# Editing an antibody Fv against a YlbF family regulator

The target is a YlbF family regulator from a Clostridiales bacterium, possibly just one domain of it. The site is a helical surface that mixes tyrosines and aliphatic side chains with polar and charged ones.

Target sequence: MEIMQAAEQLGRAIKESELYRRFESAKSAYENDQTLMGYLGEYQADKKTLERAGQMEEVDTHLVDTLNERIDELYKLVTENPVYIEYVGAQEAVNRLMEEVNIKITHTITGRMPCSHGCADCASCHHEHE

Starting Fv: VH: EVQLVESGGGLVQPGGSLRLSCAASGFFFGSLSIHWVRQAPGKGLEWVASIDLEDGETSYADSVKGRFTISADTSKNTAYLQMNSLRAEDTAVYYCARHNRDYDPLLPALKYWGQGTLVTVSS VL: DIQMTQSPSSLSASVGDRVTITCRASQSIGYAVAWYQQKPGKAPKLLIYSATRLQSGVPSRFSGSRSGTDFTLTISSLQPEDFATYYCQQVDLYPYTFGQGTKVEIK

Predicted structure:
């Protein structure tokens, strides 16, 4: 099997996996949730206003306090939203899959396990293949 | 796993220039910003600059503003830090870092770090 | 700029001790704090994001909390691999400043 052909087959397998399908579904739900997108837009706008207010020669402390209170409320509304929670979880899961794929490829090529568990520099790791 | 490798460090005279590169490997979802963080010998961490890959927006620490330029070439999966008018106080190990979207999308956090490249500015 | 005042600058502790490190922000920043661990000669490692959320793969003995502008990293039972320097970082407004660091040493 040609290397590029094998790479394409791997990409298709990942795309058809339950983890990737979960991620795509969660991403779509996240991006199409108009209430959540509204909160994110307000959050970003308020942070921009806060940055500008902090750059003024004289800082309006009442405005700063009001913006920070609104930002805290918006953060809570976003991060407690089930659609947001699922999106973050699904993204984390698919990224873990990609890490495992890389580990598997490396192990297959070299015959060695990566020294990622409890060993910072690999000098002290116990290797399986001597 | 995502690996970041910095290069381009070295010895340079005050007033000189140096360009750092940060090459990323591995595939991951969701990274939207690249950051440079430096650490002077025996000192703490100092954030230097960032670029948002979605809209190209950049930000700089006051200590480097006007002298350093951050950029990225997404087709090469590489970020750059152009450092001009270098001073002795710019001597540090320079790390590049990226977040991915398995962090909170509202609040960045730097999950992926390179091993650093040393820049020494000395007469 | 937002300053992060981290304390203590160093501490000595024994294996099994509960360790608490604090950062105070110079203004309200919500939950916009990350905590990092750094060992000599190594890049920082993310421990806690969004002030209270444990990064995947980080042991559950690490936790983060917020009270107003005071942020705390807690190690519930110190292990030999936890002797390192710890940094907080605010990520609310550019520039994303770090605390000065806390070196945790063997007693």
């Amino acid at each position: 099997m040609e290397i590029m052909q094998a790479a394409e087959q791997l990409g298709r397998a990942i795309k058809e996996s339950e983890l990737y399908r979960r991620f795509e579904s969660a991403k779509s739900a996240y991006e199409n949730d108009q209430t959540l997108m509204g909160y994110l837009g307000e959050y970003q706008a308020d942070k921009k206003t806060l940055e500008r207010a902090g750059q003024m020669e004289e800082v309006d402390t009442h405005l700063v306090d009001t913006l920070n209170e609104r930002i805290d409320e918006l953060y809570k509304l976003v991060t407690e939203n089930p659609v947001y929670i699922e999106y973050v979880g699904a993204q984390e899961a698919v990224n873990r899959l990609m890490e495992e794929v890389n580990i598997k490829i490396t192990h297959t090529i070299t015959g060695r396990m990566p020294c990622s568990h409890g060993c910072a520099d690999c000098a002290s790791c116990h290797h399986e293949h001597e | 796993e995502v690996q970041l490798v910095e290069s381009g460090g070295g010895l340079v005279q005050p007033g000189g220039s140096l360009r750092l590169s940060c090459a990323a490997s591995g595939f991951f979802f969701g990274s939207l910003s690249i950051h440079w963080v430096r650490q002077a010998p025996g000192k703490g961490l100092e954030w230097v600059a960032s670029i948002d890959l979605e809209d190209g927006e950049t930000s700089y620490a006051d200590s480097v503003k006007g002298r350093f330029t951050i950029s990225a070439d997404t087709s090469k999966n590489t970020a750059y830090l152009q450092m001009n008018s270098l001073r002795a106080e710019d001597t540090a190990v320079y790390y590049c870092a990226r977040h991915n979207r398995d962090y909170d999308p509202l609040l960045p956090a730097l999950k992926y770090w390179g091993q650093g490249t040393l820049v020494t500015v000395s007469s | 700029d937002i300053q992060m005042t981290q304390s203590p600058s160093s501490l000595s502790a024994s294996v099994g001790d509960r360790v608490t490190i604090t950062c105070r922000a110079s203004q309200s920043i919500g939950y916009a704090v990350a905590w990092y661990q750094q060992k000599p000669g190594k890049a920082p490692k993310l421990l806690i994001y969004s002030a209270t959320r444990l990064q995947s793969g980080v042991p559950s003995r690490f936790s983060g909390s917020r009270s107003g502008t005071d942020f705390t990293l807690t190690i519930s039972s110190l292990q030999p691999e936890d002797f390192a320097t710890y940094y907080c970082q605010q990520v609310d407004l550019y520039p994303y400043t770090f605390g000065q660091g806390t070196k945790v040493e063997i007693k």

All structures and outcomes here are computed rather than measured, with each effect judged by comparing predicted interfaces. Binder residues carry H: or L: for the heavy or light chain, target residues have no prefix, and numbering is sequential along each chain.

At the start, H:Phe29 sits among Tyr20, Phe23, Val94 and Met98, with H:Phe27 also against Met98. In CDR-H3, H:Leu106 meets Leu40, Tyr43, Tyr75 and Val78. The light chain supplies salt bridges from L:Arg66 to Asp72 and from L:Asp92 to Lys47.

## CDR-H3 and the helix from Tyr84 to Asn95

The first candidate changes H:Asn100 to Gln, and predicted affinity is about the same. The asparagine has no consistent partner, and the longer amide only grazes Asn95, while H:Asp104 loses its hydrogen bond to Tyr84. The starting design stays.

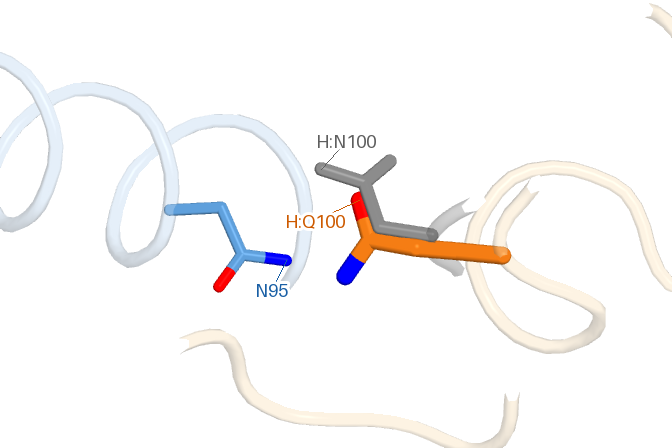
H:Asn100 to Gln beside Asn95, with the old side chain in gray, the new one in orange and the target in blue. Throughout, dashed lines are the polar contacts of just the one model drawn; the description keeps to bonds found in a majority of the models.

With H:Tyr103 to Pro, predicted affinity is higher, making this the best design so far. Either residue only brushes Val88, so the benefit is probably indirect, perhaps from proline restricting the loop's backbone. H:Gln3 gains a hydrogen bond to Glu99, H:Phe29 reaches Gln91, and H:Asp104 settles against Tyr75 as L:Tyr31 leaves it.

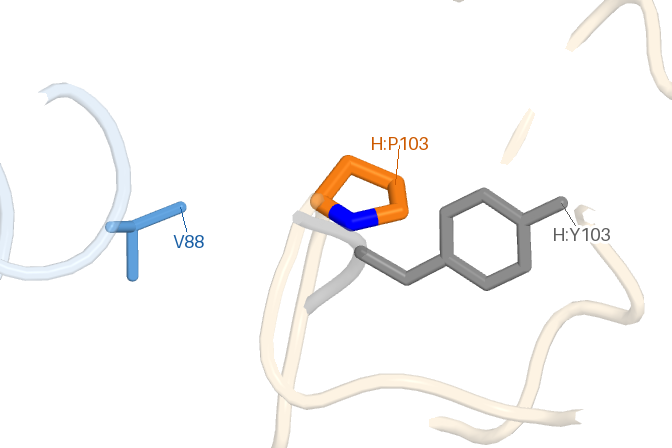
H:Tyr103 to Pro, shown with Val88.

Combining H:Arg101 to Tyr with H:Pro105 to Asp underperforms in silico. The arginine hydrogen-bonds to Tyr87 and lies along it and Gln91; the tyrosine instead touches Asn95 and makes a backbone hydrogen bond to Gln91. The aspartate gives up proline's contact with Tyr84, the Fv moves, and H:Asp102 loses Gln91 and Glu92. Either edit could be responsible, and the pair is dropped.

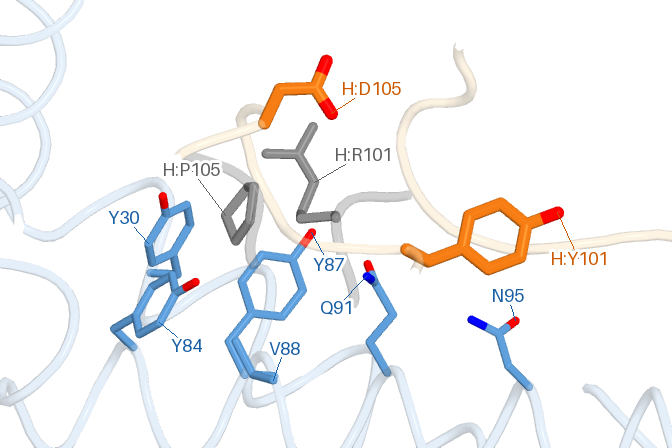
H:Arg101 to Tyr and H:Pro105 to Asp, with Tyr84, Tyr87, Gln91 and Asn95.

Predicted affinity is far lower for H:Arg101 to Asn together with H:Asp102 to Glu. The short asparagine loses Tyr87 and scarcely reaches Gln91. H:Asp102 hydrogen-bonds to Gln91 and Asn95 and rests against Glu92, whereas glutamate, despite its identical charge, finds no lasting partner. The binder repositions and H:Asp104 lets go of Tyr75. Side-chain reach may matter in this polar network.

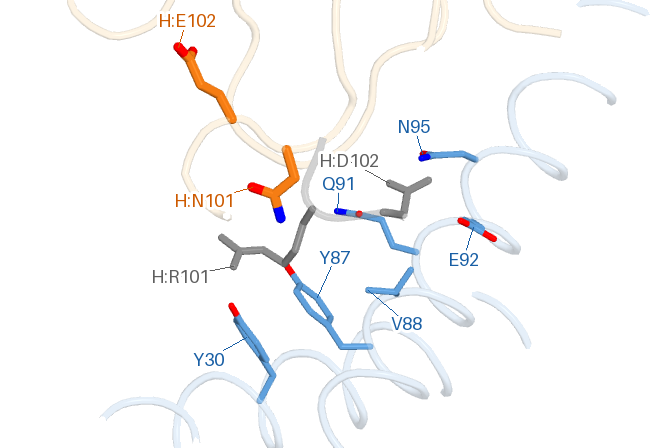
H:Arg101 to Asn and H:Asp102 to Glu, with Tyr87, Gln91, Glu92 and Asn95.

## The light-chain loops and the tip of CDR-H3

Changing L:Val91 to Asp lowers predicted affinity. Valine makes only glancing contact with Lys47, and aspartate forms no salt bridge to it or any other stable contact. The Fv sits differently, without the bond from H:Arg101 to Tyr87. One possibility is that valine supports the loop in a way a charged group cannot.

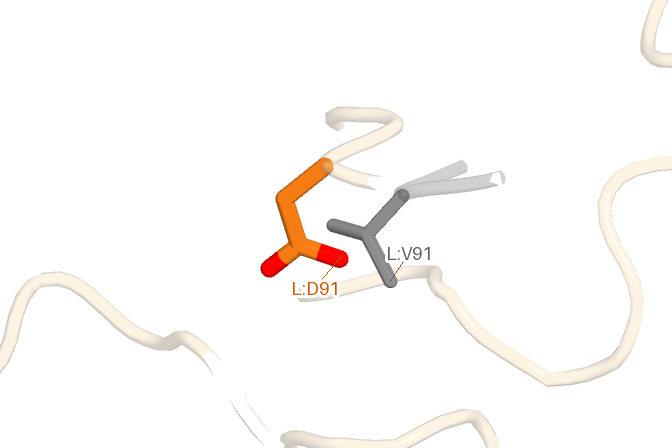
L:Val91 to Asp, with no target residue near enough to draw.

The candidate carrying H:Leu106 to Ile and L:Leu93 to Phe performs about level with the best design so far in silico, and is not kept. H:Leu106 contacts Leu40, Tyr43, Tyr75 and Val78, with a backbone hydrogen bond to Tyr43; in the altered pose, isoleucine meets Tyr84 instead. Phenylalanine keeps the light-chain contact with Glu51 and trades Leu50 for Lys47. A loss and a gain may be cancelling.

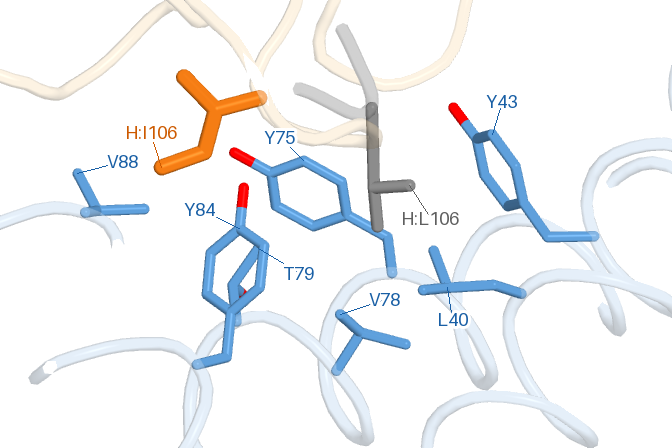
H:Leu106 to Ile among Leu40, Tyr43, Tyr75, Val78 and Tyr84.

L:Ile29 to Ser underperforms in silico by a wide margin. Isoleucine merely skims Asn68 and serine holds nothing, which hardly explains so large a drop. This position commonly anchors CDR-L1 in its own domain, so a small polar residue may loosen the loop. The binder moves, losing the bonds from H:Gln3 to Glu99 and H:Arg101 to Tyr87.

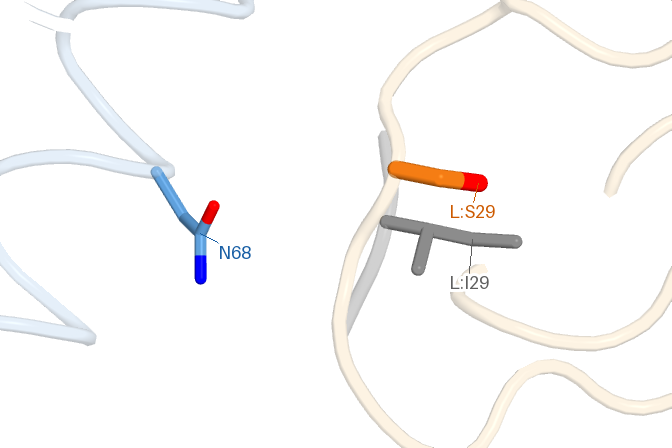
L:Ile29 to Ser beside Asn68.

For H:Asp102 to Asn, predicted affinity is lower. Aspartate's hydrogen bonds to Gln91 and Asn95 and its contact with Glu92 give way to faint contact with Tyr30 and Gln91 as the Fv resettles. Since the side chains are nearly the same size, this arrangement seems to prefer a short carboxylate as the acceptor for the target's amides.

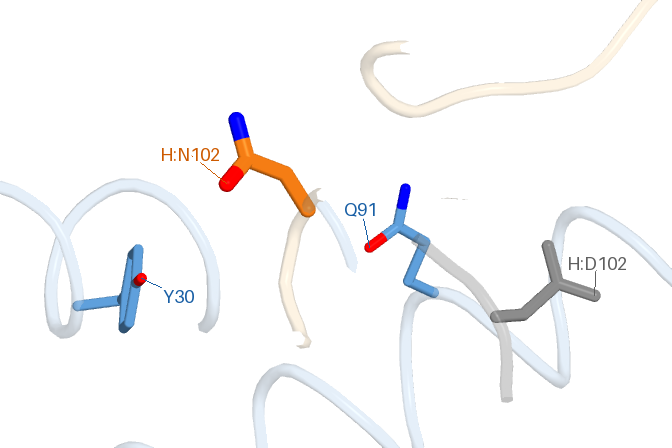
H:Asp102 to Asn near Tyr30 and Gln91, with the earlier binder superimposed on the new pose.

Next comes H:Pro105 to Arg, which underperforms in silico. Proline's ring lies against Tyr84, while arginine only just reaches Gln44. The binding geometry changes and H:Arg101 separates from Tyr87. A long, positive side chain may be hard to accommodate at this point in the loop.

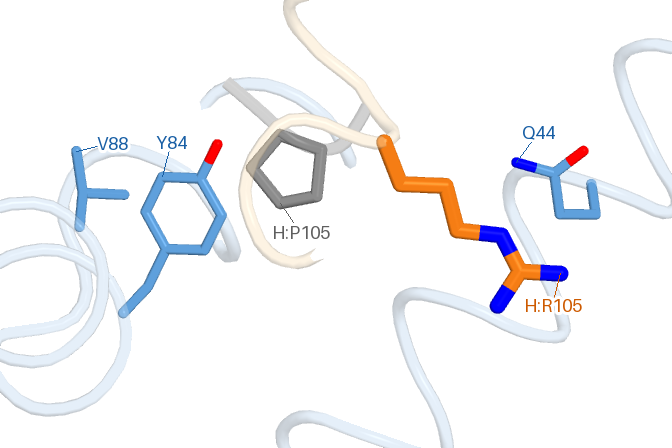
H:Pro105 to Arg, with Gln44, Tyr84 and Val88.

Pairing H:Leu107 to Ser with L:Leu93 to Val gives lower predicted affinity. Serine retains only a trace of leucine's contact with Tyr75, and valine falls short of Leu50 and Glu51, with the Fv again displaced. Both edits remove nonpolar surface from the interface, a plausible cause, although their shares cannot be separated.

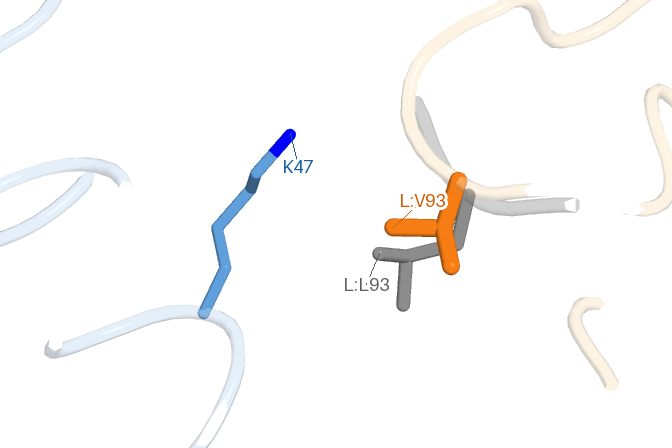
L:Leu93 to Val near Lys47, with the earlier binder overlaid on the new pose.

## The flanks around Met98 and Asp72

H:Phe27 to Tyr plus L:Tyr31 to Gly underperforms in silico. The heavy-chain ring stays on Met98, with no evident partner for its new hydroxyl. Glycine replaces a marginal contact with Asp72 by a backbone hydrogen bond, but the binder shifts and H:Arg101 loses Tyr87. Added flexibility in CDR-L1 could contribute, as could a hydroxyl near a nonpolar patch.

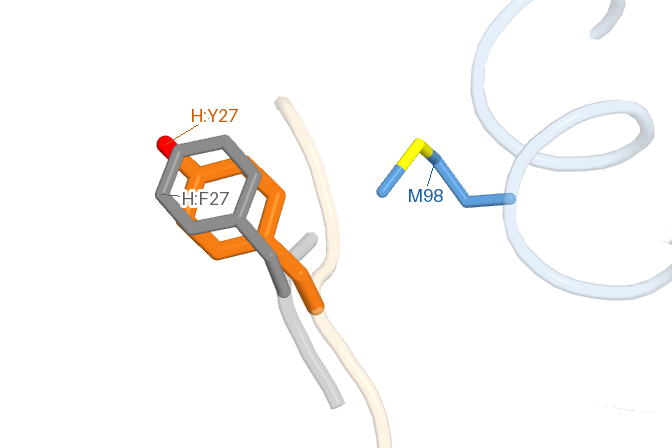
H:Phe27 to Tyr beside Met98.

Predicted affinity is lower after changing H:Asn100 to Asp. A slight touch on Asn95 disappears, and H:Phe29 loses Met98. New hydrogen bonds from H:Arg101 to Tyr84 and Gln91 apparently do not compensate. Since neutral glutamine is tolerated in the starting design, the likely problem is negative charge near a helix bearing Glu92 and Glu99.

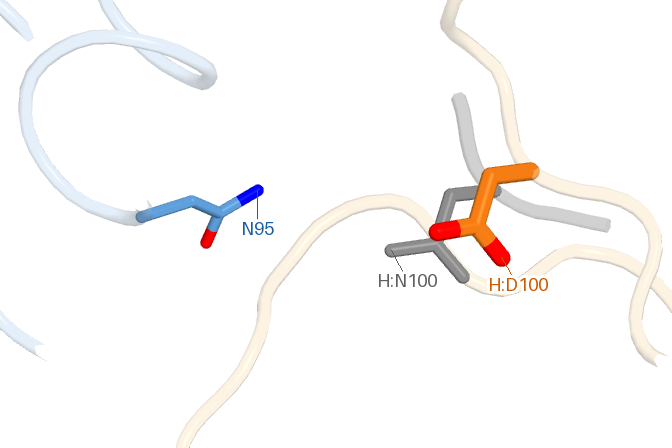
H:Asn100 to Asp, shown with Asn95.

H:Pro105 to Asp with L:Gly30 to His outperforms in silico, and both join H:Pro103 in the best design so far. Where glycine hardly reaches Asp72, histidine hydrogen-bonds to Asn68 and lays its ring against Asn68 and Ile71. The aspartate gives up Tyr84 and has no regular partner. In the new pose H:Pro103 takes over Tyr87 from H:Arg101, and H:Asp104 bonds to Tyr30 and touches Leu40. The contacts point toward histidine as the useful edit, but neither is tested alone.

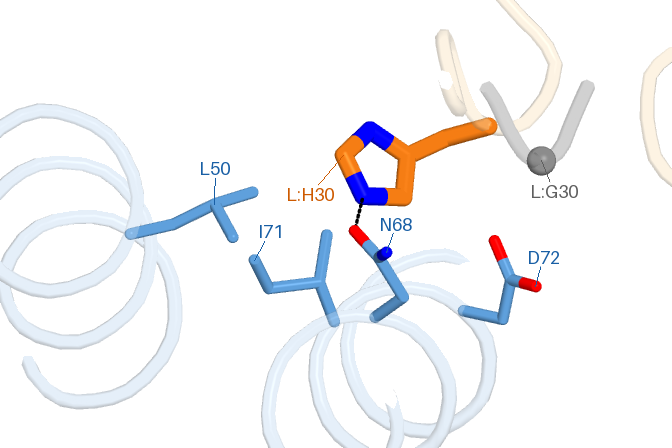
L:Gly30 to His, with Leu50, Asn68, Ile71 and Asp72.

## The Tyr43 and Tyr75 pocket and the Lys47 edge

The candidate with H:Leu106 to Ile and L:Asp92 to Leu has lower predicted affinity than this updated design. Isoleucine keeps Tyr43, Tyr75, Val78 and Tyr84 but loses Thr79 and a backbone hydrogen bond to Tyr75. L:Leu92 touches Lys47 and bonds to it through the backbone, yet cannot replace the salt bridge. Losing that charge pair is a reasonable suspect, though the isoleucine may also cost something.

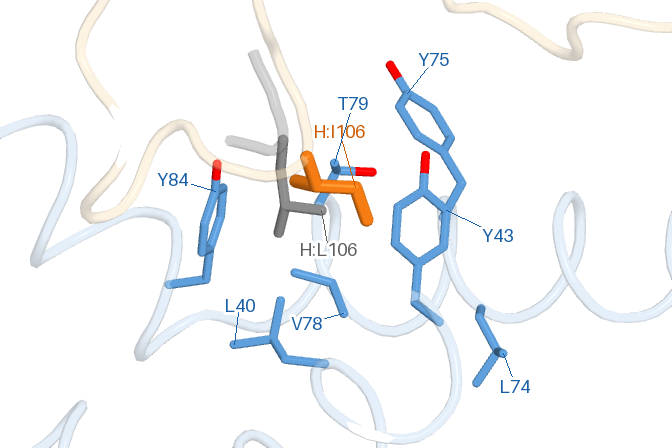
H:Leu106 to Ile, with Tyr43, Tyr75, Val78, Thr79 and Tyr84.

Changing H:Tyr112 to His and L:Tyr31 to Trp leaves predicted affinity essentially unchanged, so neither is carried forward. Histidine loses only a tenuous contact with Glu99. Tryptophan stays on Tyr75 and exchanges Asp72 for Lys76, suggesting that the larger ring relocates contact without adding much.

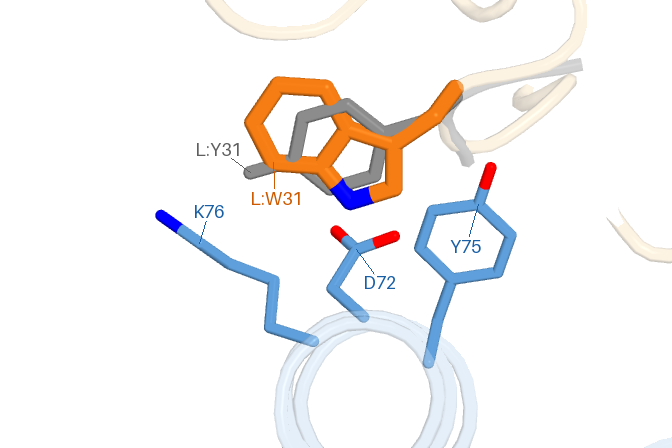
L:Tyr31 to Trp, with Asp72, Tyr75 and Lys76.

With H:Leu32 to Ala and L:Leu93 to Phe, predicted affinity is higher, and this becomes the best design so far. Neither residue at H:32 engages the target. L:Leu93 has no stable contact in the current pose, whereas phenylalanine spans Lys47, Leu50 and Glu51, and L:Asp92 adds a backbone hydrogen bond to Lys47. The ring plausibly covers Leu50 and the aliphatic stems of its charged neighbours. Still, the earlier pairing with this phenylalanine only ties, and alanine may help indirectly.

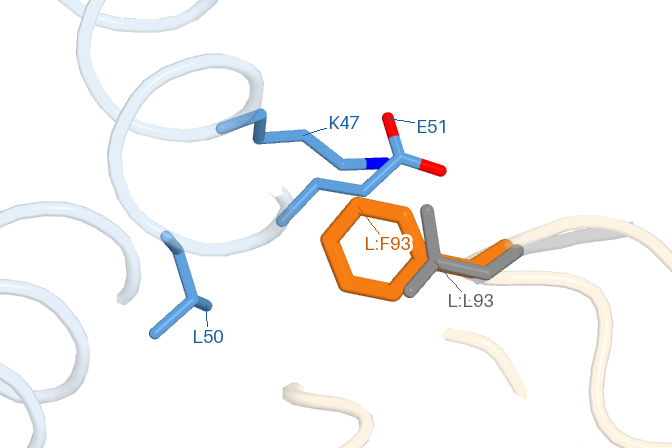
L:Leu93 to Phe, with Lys47, Leu50 and Glu51.

H:Phe27 to Val combined with H:Leu106 to Glu underperforms in silico. Valine still reaches Met98, although neighbouring H:Phe28 loses Glu99. Glutamate keeps Leu40 and Tyr43 but abandons Val78, Thr79 and Tyr84, and H:Asp102 loses its hydrogen bond to Tyr84. A carboxylate probably suits this largely nonpolar pocket poorly, and the smaller side chain on Met98 may add to the loss.

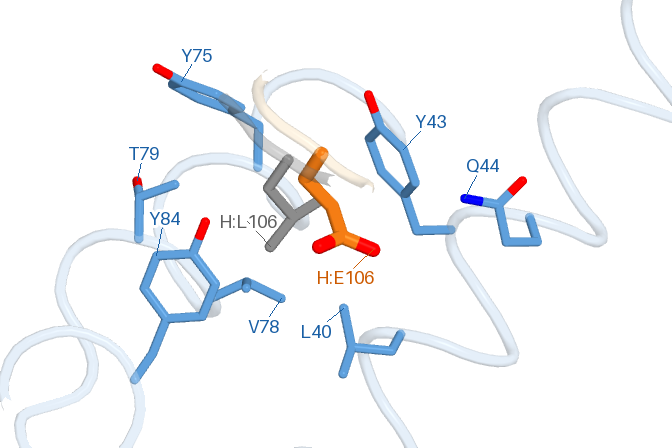
H:Leu106 to Glu among Leu40, Tyr43, Val78, Thr79 and Tyr84.

## The whole interface

The best design overall carries H:Leu32 to Ala, H:Tyr103 to Pro, H:Pro105 to Asp, L:Gly30 to His and L:Leu93 to Phe. Its predicted affinity is far higher than that of the starting Fv, and its interface is modelled with confidence.

Final Fv: VH: EVQLVESGGGLVQPGGSLRLSCAASGFFFGSASIHWVRQAPGKGLEWVASIDLEDGETSYADSVKGRFTISADTSKNTAYLQMNSLRAEDTAVYYCARHNRDPDDLLPALKYWGQGTLVTVSS VL: DIQMTQSPSSLSASVGDRVTITCRASQSIHYAVAWYQQKPGKAPKLLIYSATRLQSGVPSRFSGSRSGTDFTLTISSLQPEDFATYYCQQVDFYPYTFGQGTKVEIK

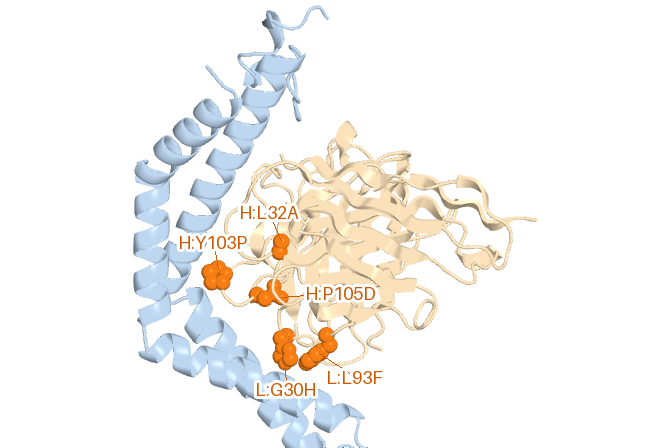
The final complex, with the target in pale blue, the binder in pale orange and the side chains that differ from the start as orange spheres.

The predictions favor hydrophobic anchors spread across the helices. H:Phe27 and H:Phe29 cover the Met98 patch, although H:Phe29 is never varied. Leucines at H:106 and H:107 occupy the region around Tyr43, Tyr75, Val78 and Tyr84. Proline at H:103, the only improvement isolated by a single edit, ends up against Tyr30, Tyr87 and Val88, flanked by aspartates at H:102 and H:104 that hydrogen-bond to target tyrosines.

On the light chain, the favored design has a hydrogen-bonding ring at L:30 for Asn68 and Ile71, an aromatic at L:31 beside Tyr75, and phenylalanine at L:93 over Leu50. It retains the salt bridges from L:Asp92 to Lys47 and L:Arg66 to Asp72.

The single edits argue against aspartate at H:100 or L:91, asparagine at H:102, arginine at H:105 and especially serine at L:29, so even residues with little target contact deserve care. With less certainty, because the edits come in pairs, the predictions also disfavor replacing H:Arg101 or L:Asp92, shrinking the hydrophobic and aromatic contacts, and putting a negative charge at H:106.